Designing a minibinder against a HEAT-like repeat from Crocosphaera watsonii

The target was a PBS lyase HEAT-like repeat from Crocosphaera watsonii, possibly one domain of a larger protein. The site lay near its N-terminus, on a largely hydrophobic surface of helices and loops bordered by polar residues.

Target sequence: MIYLKQTLFTDDLEICKIIIDLLGNQKCETVRNQSSEILEDFLLSNNPISQEPKIKQKMAVAFGELGNQTAISCLKKLSHDSNKSVKLHAVSGLKKNEH

Starting binder, 79 residues: SEEDIKALKQLIKRIGKAVLELVGKRNGISPKKVDELIREFYELVDGAEPDEEGFNKLAEKLKKMVEELKKMKSEEAEQ

Folding the sequences together gives this model.
Amino acid sequence: MIYLKQTLFTDDLEICKIIIDLLGNQKCETVRNQSSEILEDFLLSNNPISQEPKIKQKMAVAFGELGNQTAISCLKKLSHDSNKSVKLHAVSGLKKNEH
Amino acid sequence: SEEDIKALKQLIKRIGKAVLELVGKRNGISPKKVDELIREFYELVDGAEPDEEGFNKLAEKLKKMVEELKKMKSEEAEQ
Repeated sequence: MIYLKQTLFTDDLEICKIIIDLLGNQKCETVRNQSSEILEDFLLSNNPISQEPKIKQKMAVAFGELGNQTAISCLKKLSHDSNKSVKLHAVSGLKKNEH
Repeated sequence: SEEDIKALKQLIKRIGKAVLELVGKRNGISPKKVDELIREFYELVDGAEPDEEGFNKLAEKLKKMVEELKKMKSEEAEQ
């Protein structure tokens, strides 16, 4: 199912931002788990939009809200990003979910 | 499971609605036409096979609906 979710993201920054925000605000645990997998798949995809600093920043916020094992793994990767804002949001997301 | 499929379909519906509303608003398309496309997309989601092929078809259809909304804007500009 991972590659299926990549086709939902486009080359439009604002569409991608809305999708990321929506995925990060899911309440049902099953949907939250799927949302984290969709975001991980997008982050690791060959879609160049996924590497835009603004997009990675939004993903870091969304992963911080989701807080599951997949999200934490992605936050750890983003905490080493070359962009300062992406790193700071990823660290914030990790701290939000430290247990 | 049947509950997991239903939850995933609901997520896809929410994504489609948000995308179509954004593109429609951005392109000045009437809310009535945008709502018509949203309802059409919901019907496609409800009828989709819950496998990779079924969900890929939904993504492609949503992409086509987005282009349809953009085309409506372009046709208005030409008139």

The binder's first helix made most of the initial contacts, running from the target's T30 past its L22 and I15 to a salt bridge with its D12. Each mutant was built on the best design so far, the incumbent, and compared with it. All structures and binding outcomes here were predicted by computer, not measured. Substitutions always refer to the binder.

The first mutant was V66L, in the third helix, where valine had no consistent contact with the target. It ranked higher and became the incumbent. Leucine made no consistent contact either, but the binder's L8 now reached the target's V31 and Q34. The benefit may have been indirect, through packing between the binder's helices.

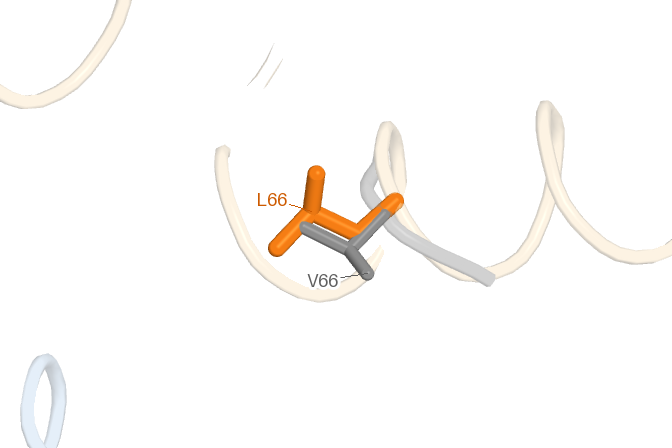
V66L, with no target residue near enough to draw; close-ups show the old side chain in gray, the new in orange and target residues in blue. Here and below, any dashes link polar atoms that lie close in one sampled model; the text follows the consensus of the predictions, so the two can differ.

A18K replaced a first-helix alanine that only grazed the target's I18 and L22. The predicted effect was positive, and the substitution was kept. Lysine packed against both, probably using its long hydrocarbon stem while leaving its charge in water. The binder's L8 and F55 also picked up the target's Y3, though binder L11 lost target V31.

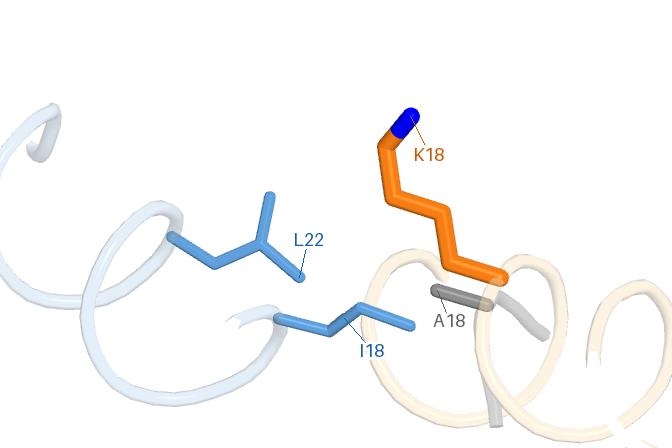
A18K beside the target's I18 and L22.

R26K altered the first-helix arginine that formed the salt bridge with the target's D12. This mutant ranked far lower and was dropped. Lysine kept the bridge, but the binder's L11 and R14 lost the target's L22. Charge alone was apparently insufficient; arginine's reach and broad head group may have held the helix in better register.

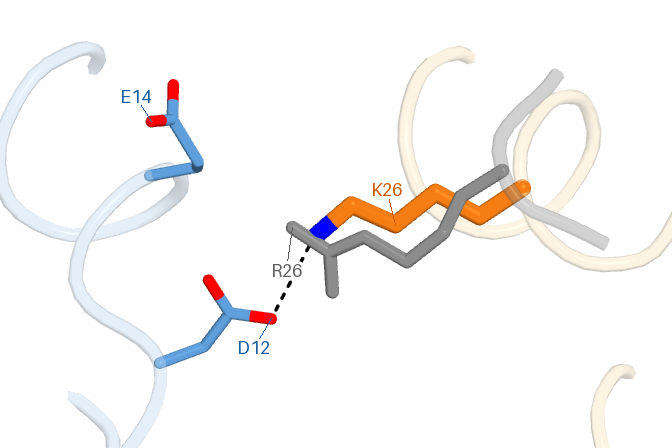
R26K with the target's D12 and E14.

In the third helix, A59K replaced an alanine just within reach of the target's L8. The predicted effect was strongly negative, so alanine stayed. Lysine leaned on the target's T7, while the binder's L8 lost target Y3, V31 and Q34 and shifted to M1. A charge was probably hard to accommodate beside the target's leucine.

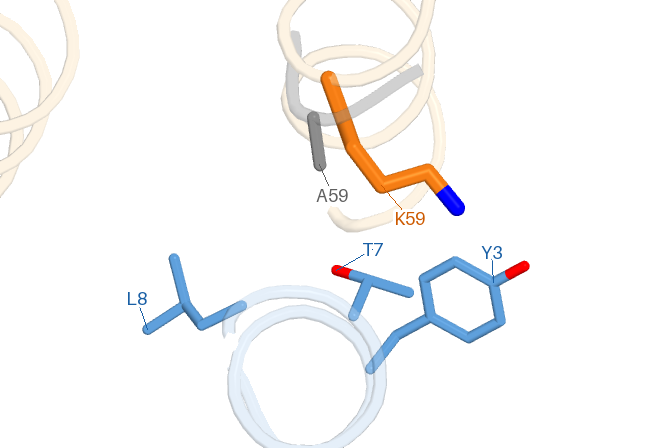
A59K near the target's Y3, T7 and L8.

Next came L11N/D51V/F55V. The binder's L11 had nestled among the target's L4, L22, L23 and Q26, its loop residue D51 had brushed target Y3, and its F55 had rested on target Y3 and L4. The mutant ranked far lower and was discarded. It could not be placed reliably on the target. Putting a polar asparagine into a hydrophobic cluster was a plausible cause, but the three substitutions could not be separated.

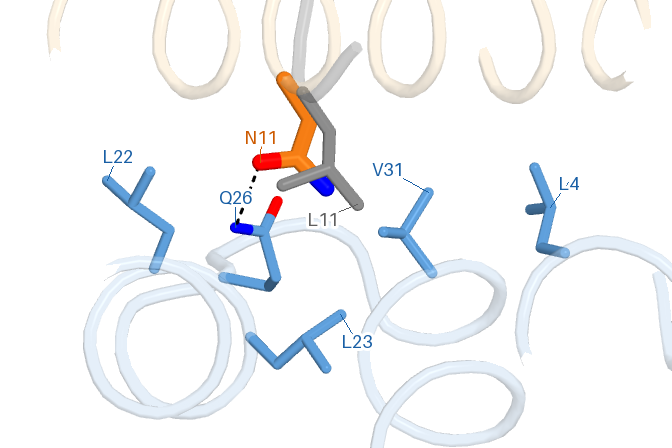
L11N among the target's L4, L22, L23, Q26 and V31.

R14I changed a first-helix arginine lying against the target's L22. It ranked well below the incumbent, which stood. Isoleucine still touched that leucine, but binder L11 lost it, and the binder's L8 and F55 lost target Y3. A branched hydrophobic side chain here may have disturbed how the helix sat.

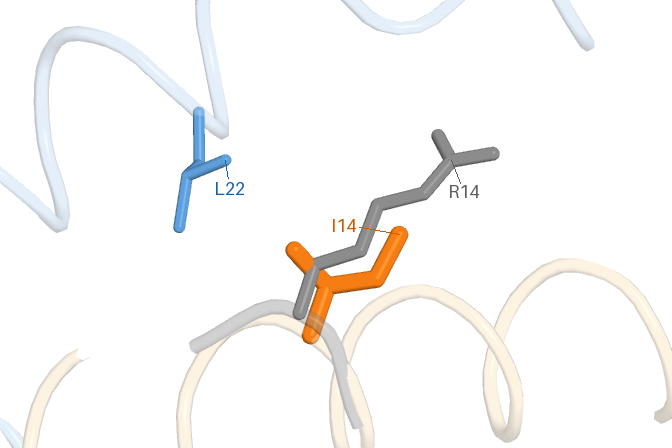
R14I against the target's L22.

A59I returned to the alanine at the fringe of the target's L8. This mutant ranked higher and took over as incumbent. Isoleucine packed against that leucine, and the binder's I15 gained the same contact. An uncharged, greasy side chain seemed to fill a gap that alanine left open and lysine suited poorly.

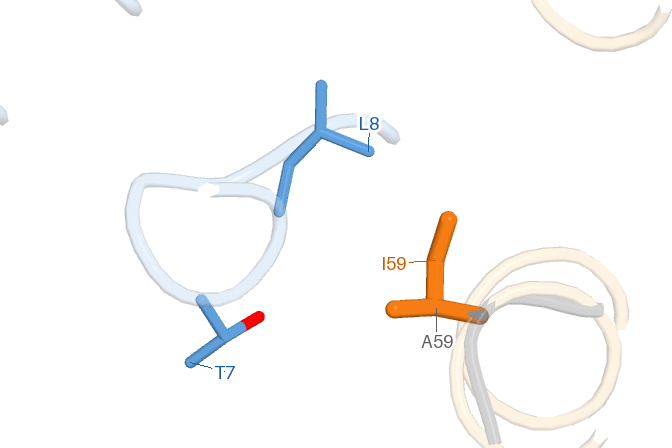
A59I beside the target's T7 and L8.

R14F/D51I/N56I replaced the arginine on the target's L22 and two residues that skimmed its Y3. The predicted effect was sharply negative, and none was retained. Phenylalanine touched target L22, but binder L11 again lost it, and neither isoleucine found a substantial contact. This echoed R14I, although any of the three could have contributed.

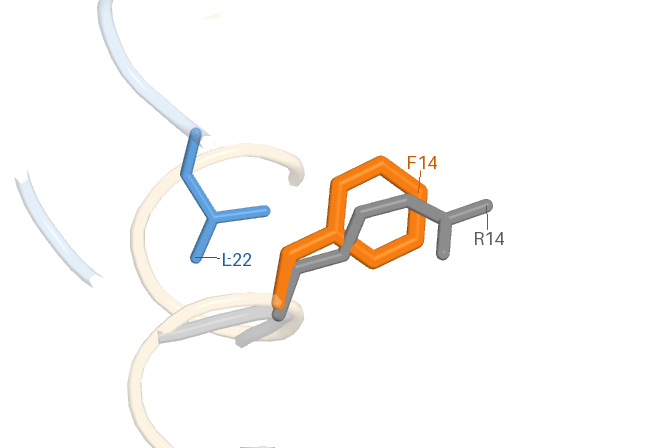
R14F against the target's L22.

L66F enlarged a leucine that by now lightly touched the target's I15. The mutant ranked lower, and leucine remained. Phenylalanine only brushed target T10, and the binder's L8 lost target L4. With both valine and phenylalanine ranking below leucine, the position appeared to prefer an intermediate size.

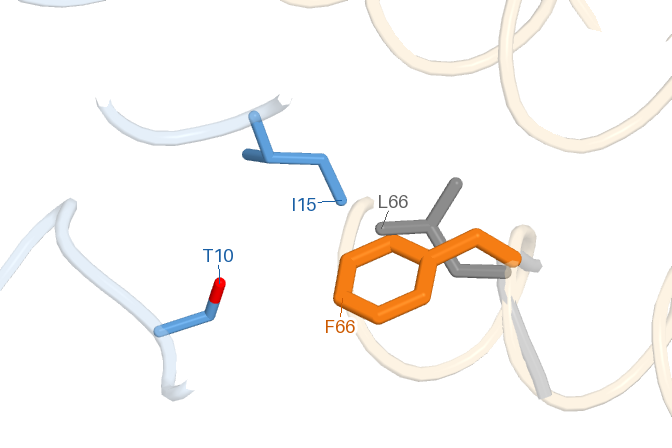
L66F near the target's T10 and I15.

L22F changed the binder's first-helix leucine that sat on the target's E14, I15 and I18. The predicted effect was negative, so it was set aside. Phenylalanine touched the same residues, and the contacts offered no explanation for the drop.

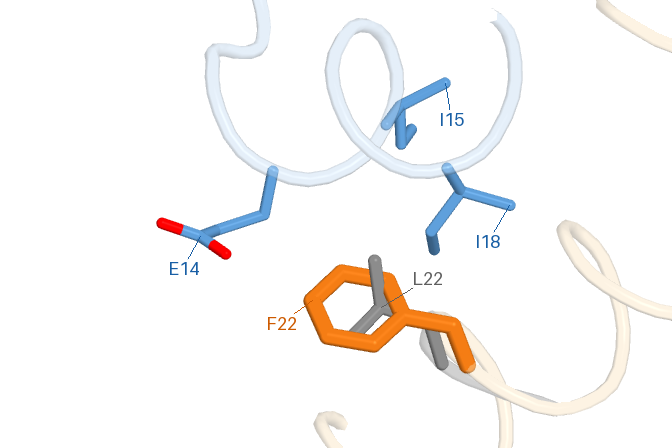
L22F with the target's E14, I15 and I18.

I59V shortened the isoleucine resting on the target's L8. The ranking was essentially unchanged, and the incumbent kept isoleucine. Valine held the same contact, suggesting that either branched hydrophobic residue could cover this spot.

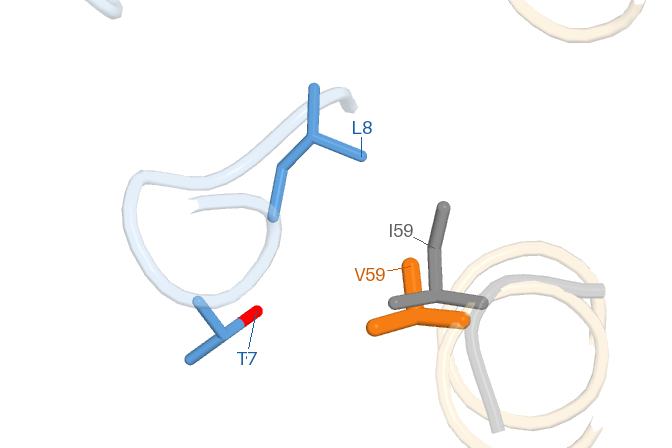
I59V beside the target's T7 and L8.

I15K replaced the binder's isoleucine in the middle of the first helix, which contacted the target's L8 and L22. It ranked far lower and was rejected. No dependable bound arrangement emerged, probably because burying a charge between hydrophobic surfaces is costly.

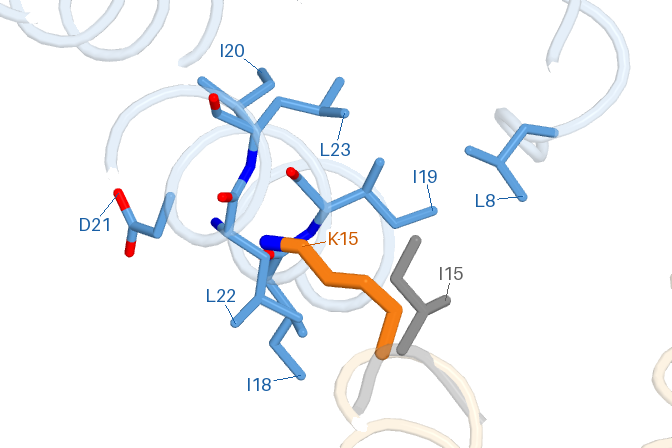
I15K laid onto the earlier design's pose, with target residues including L8, I18, I19, L22 and L23.

L8M/R14N/K63W involved both contacting helices. The binder's L8 had packed on the target's Y3 and L4, its R14 had lain on target L22, and its K63 had hydrogen-bonded to the backbone of target T7. The predicted effect was positive, and all three entered the incumbent.

Methionine reached the target's I2, L4 and V31, and asparagine stayed on its L22. Tryptophan preserved the backbone bond while covering target L8, T10 and I15. The binder's N56 also gained hydrogen bonds to the backbone of target Y3 and K5, although some packing by binder I12, I15 and F55 was lost. The broad ring and the better-held target N-terminus were both plausible contributors, but no substitution could be credited alone.

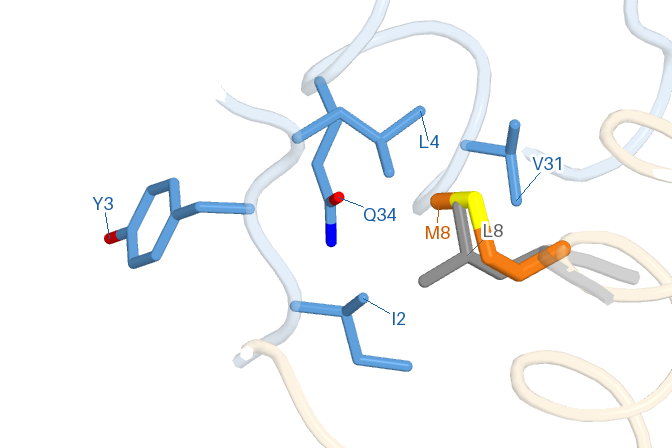
L8M among the target's I2, Y3, L4, V31 and Q34.

D4N removed the charge from an aspartate early in the first helix that touched and hydrogen-bonded to the target's T30. The predicted effect was neutral, and aspartate stayed. Asparagine made the same interactions, so the charge seemed dispensable.

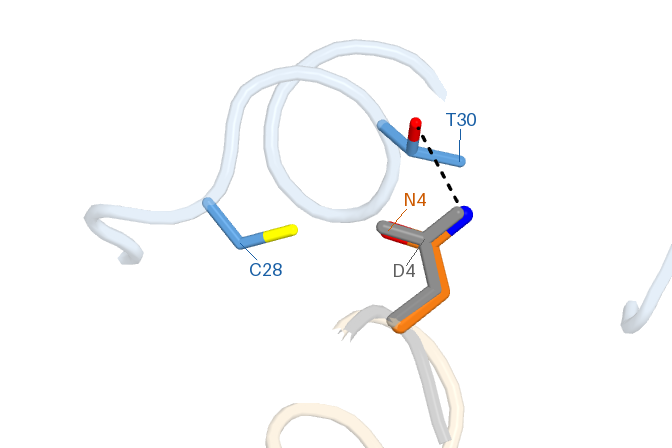
D4N near the target's C28 and T30.

F55W enlarged the third-helix phenylalanine, now lying on the target's I2. It ranked about level with the incumbent and was not adopted. Tryptophan added a contact with target L4, but the binder's M8 and N56 lost theirs, perhaps an even trade.

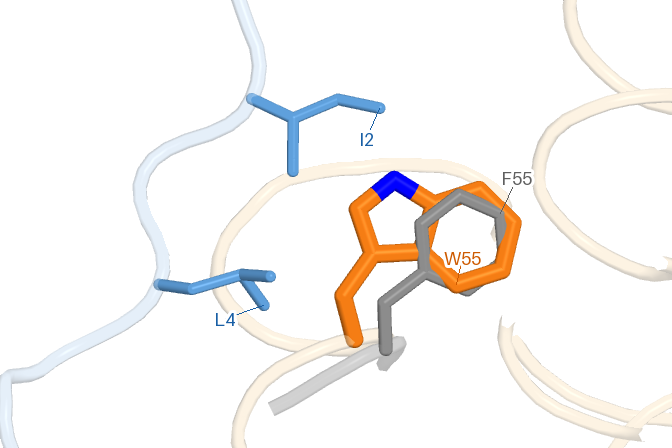
F55W with the target's I2 and L4.

L11I swapped in an isomer of the leucine that contacted the target's L22, L23 and Q26. The mutant ranked much lower, leaving the incumbent in place. Isoleucine touched target Q26 and V31 but missed both leucines, and the binder's F55 and N56 lost contacts with the target's N-terminus. Branching closer to the backbone probably spoiled the fit, so hydrophobicity alone seemed insufficient.

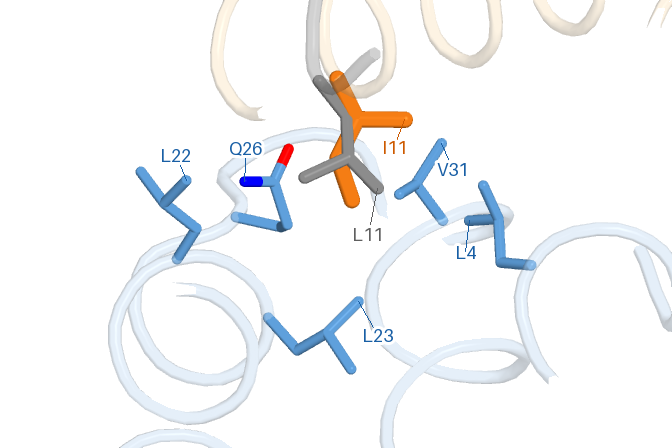
L11I among the target's L4, L22, L23, Q26 and V31.

I15W/L22Y/R26A changed three first-helix residues. The binder's I15 had touched target I19 and L22, its L22 had touched target E14 and I18, and its R26 had paired with target D12. The predicted effect was heavily negative, and the set was abandoned. Both rings made additional contacts, but the salt bridge vanished and the binder's M8, F55 and N56 each lost an interaction. Crowding, the missing bridge or both may have been responsible.

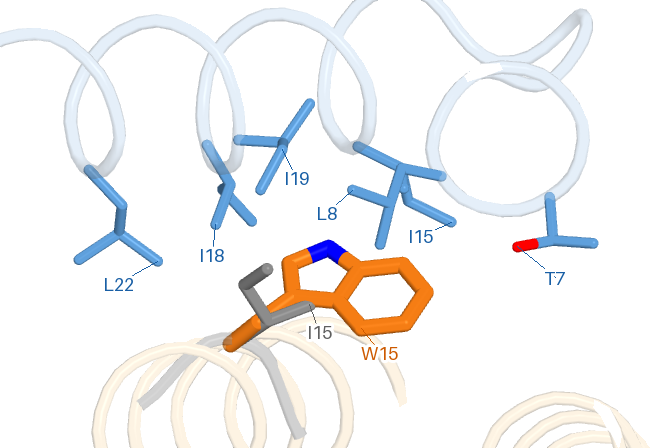
I15W surrounded by the target's T7, L8, I15, I18, I19 and L22.

F55Y added a hydroxyl to the ring on the target's I2. The ranking hardly moved, and phenylalanine was retained. Tyrosine left that contact and only grazed target L4, which suggested that the exact placement of this ring mattered little.

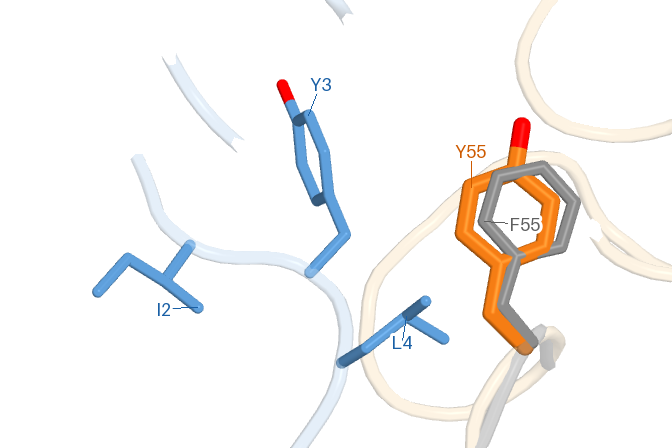
F55Y near the target's I2, Y3 and L4.

I5L changed a first-helix isoleucine in faint contact with the target's I2. The predicted effect was negligible, so the incumbent stood. Leucine's contact was equally faint, as might be expected at the edge of an interface.

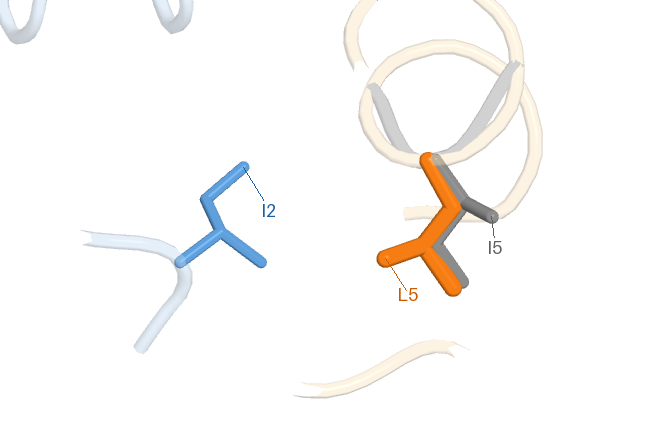
I5L near the target's I2.

The best design overall carried L8M/R14N/A18K/A59I/K63W/V66L. It ranked far higher than the starting binder, and its interface was predicted with confidence.

Final binder: SEEDIKAMKQLIKNIGKKVLELVGKRNGISPKKVDELIREFYELVDGAEPDEEGFNKLIEKLWKMLEELKKMKSEEAEQ

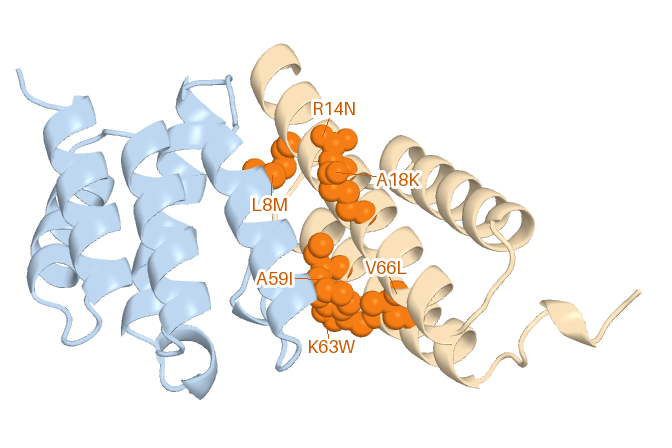
The final complex, with the target in pale blue, the binder in pale orange and side chains that differ from the start as orange spheres.

For this target, the predictions favored a closely fitted hydrophobic stripe on the binder's first helix: leucine at 11 against target L22, L23 and Q26, isoleucine at 15 against target I19 and L22, and leucine at 22 against target E14 and I18. Beside it they favored lysine at binder position 18, lying across target I18 and L22, and arginine at 26, paired with target D12. Polar arginine or asparagine at binder position 14 featured in better designs than hydrophobic residues did.

On the third helix, they favored isoleucine or valine at 59 over the target's L8, and leucine at 66, mostly behind the interface. Binder M8 and W63 were favored as a set with N14, in a design where binder N56 gripped the backbone of the target's N-terminus. Position 55 accepted phenylalanine, tyrosine or tryptophan, and positions 4 and 5 tolerated conservative swaps.

The predictions argued against lysine at binder positions 15, 26 and 59, isoleucine at 11 and 14, and phenylalanine at 22 and 66. Hydrophobic bulk appeared to help where it filled a gap, while at established contacts even a similar side chain could cost a great deal of predicted binding.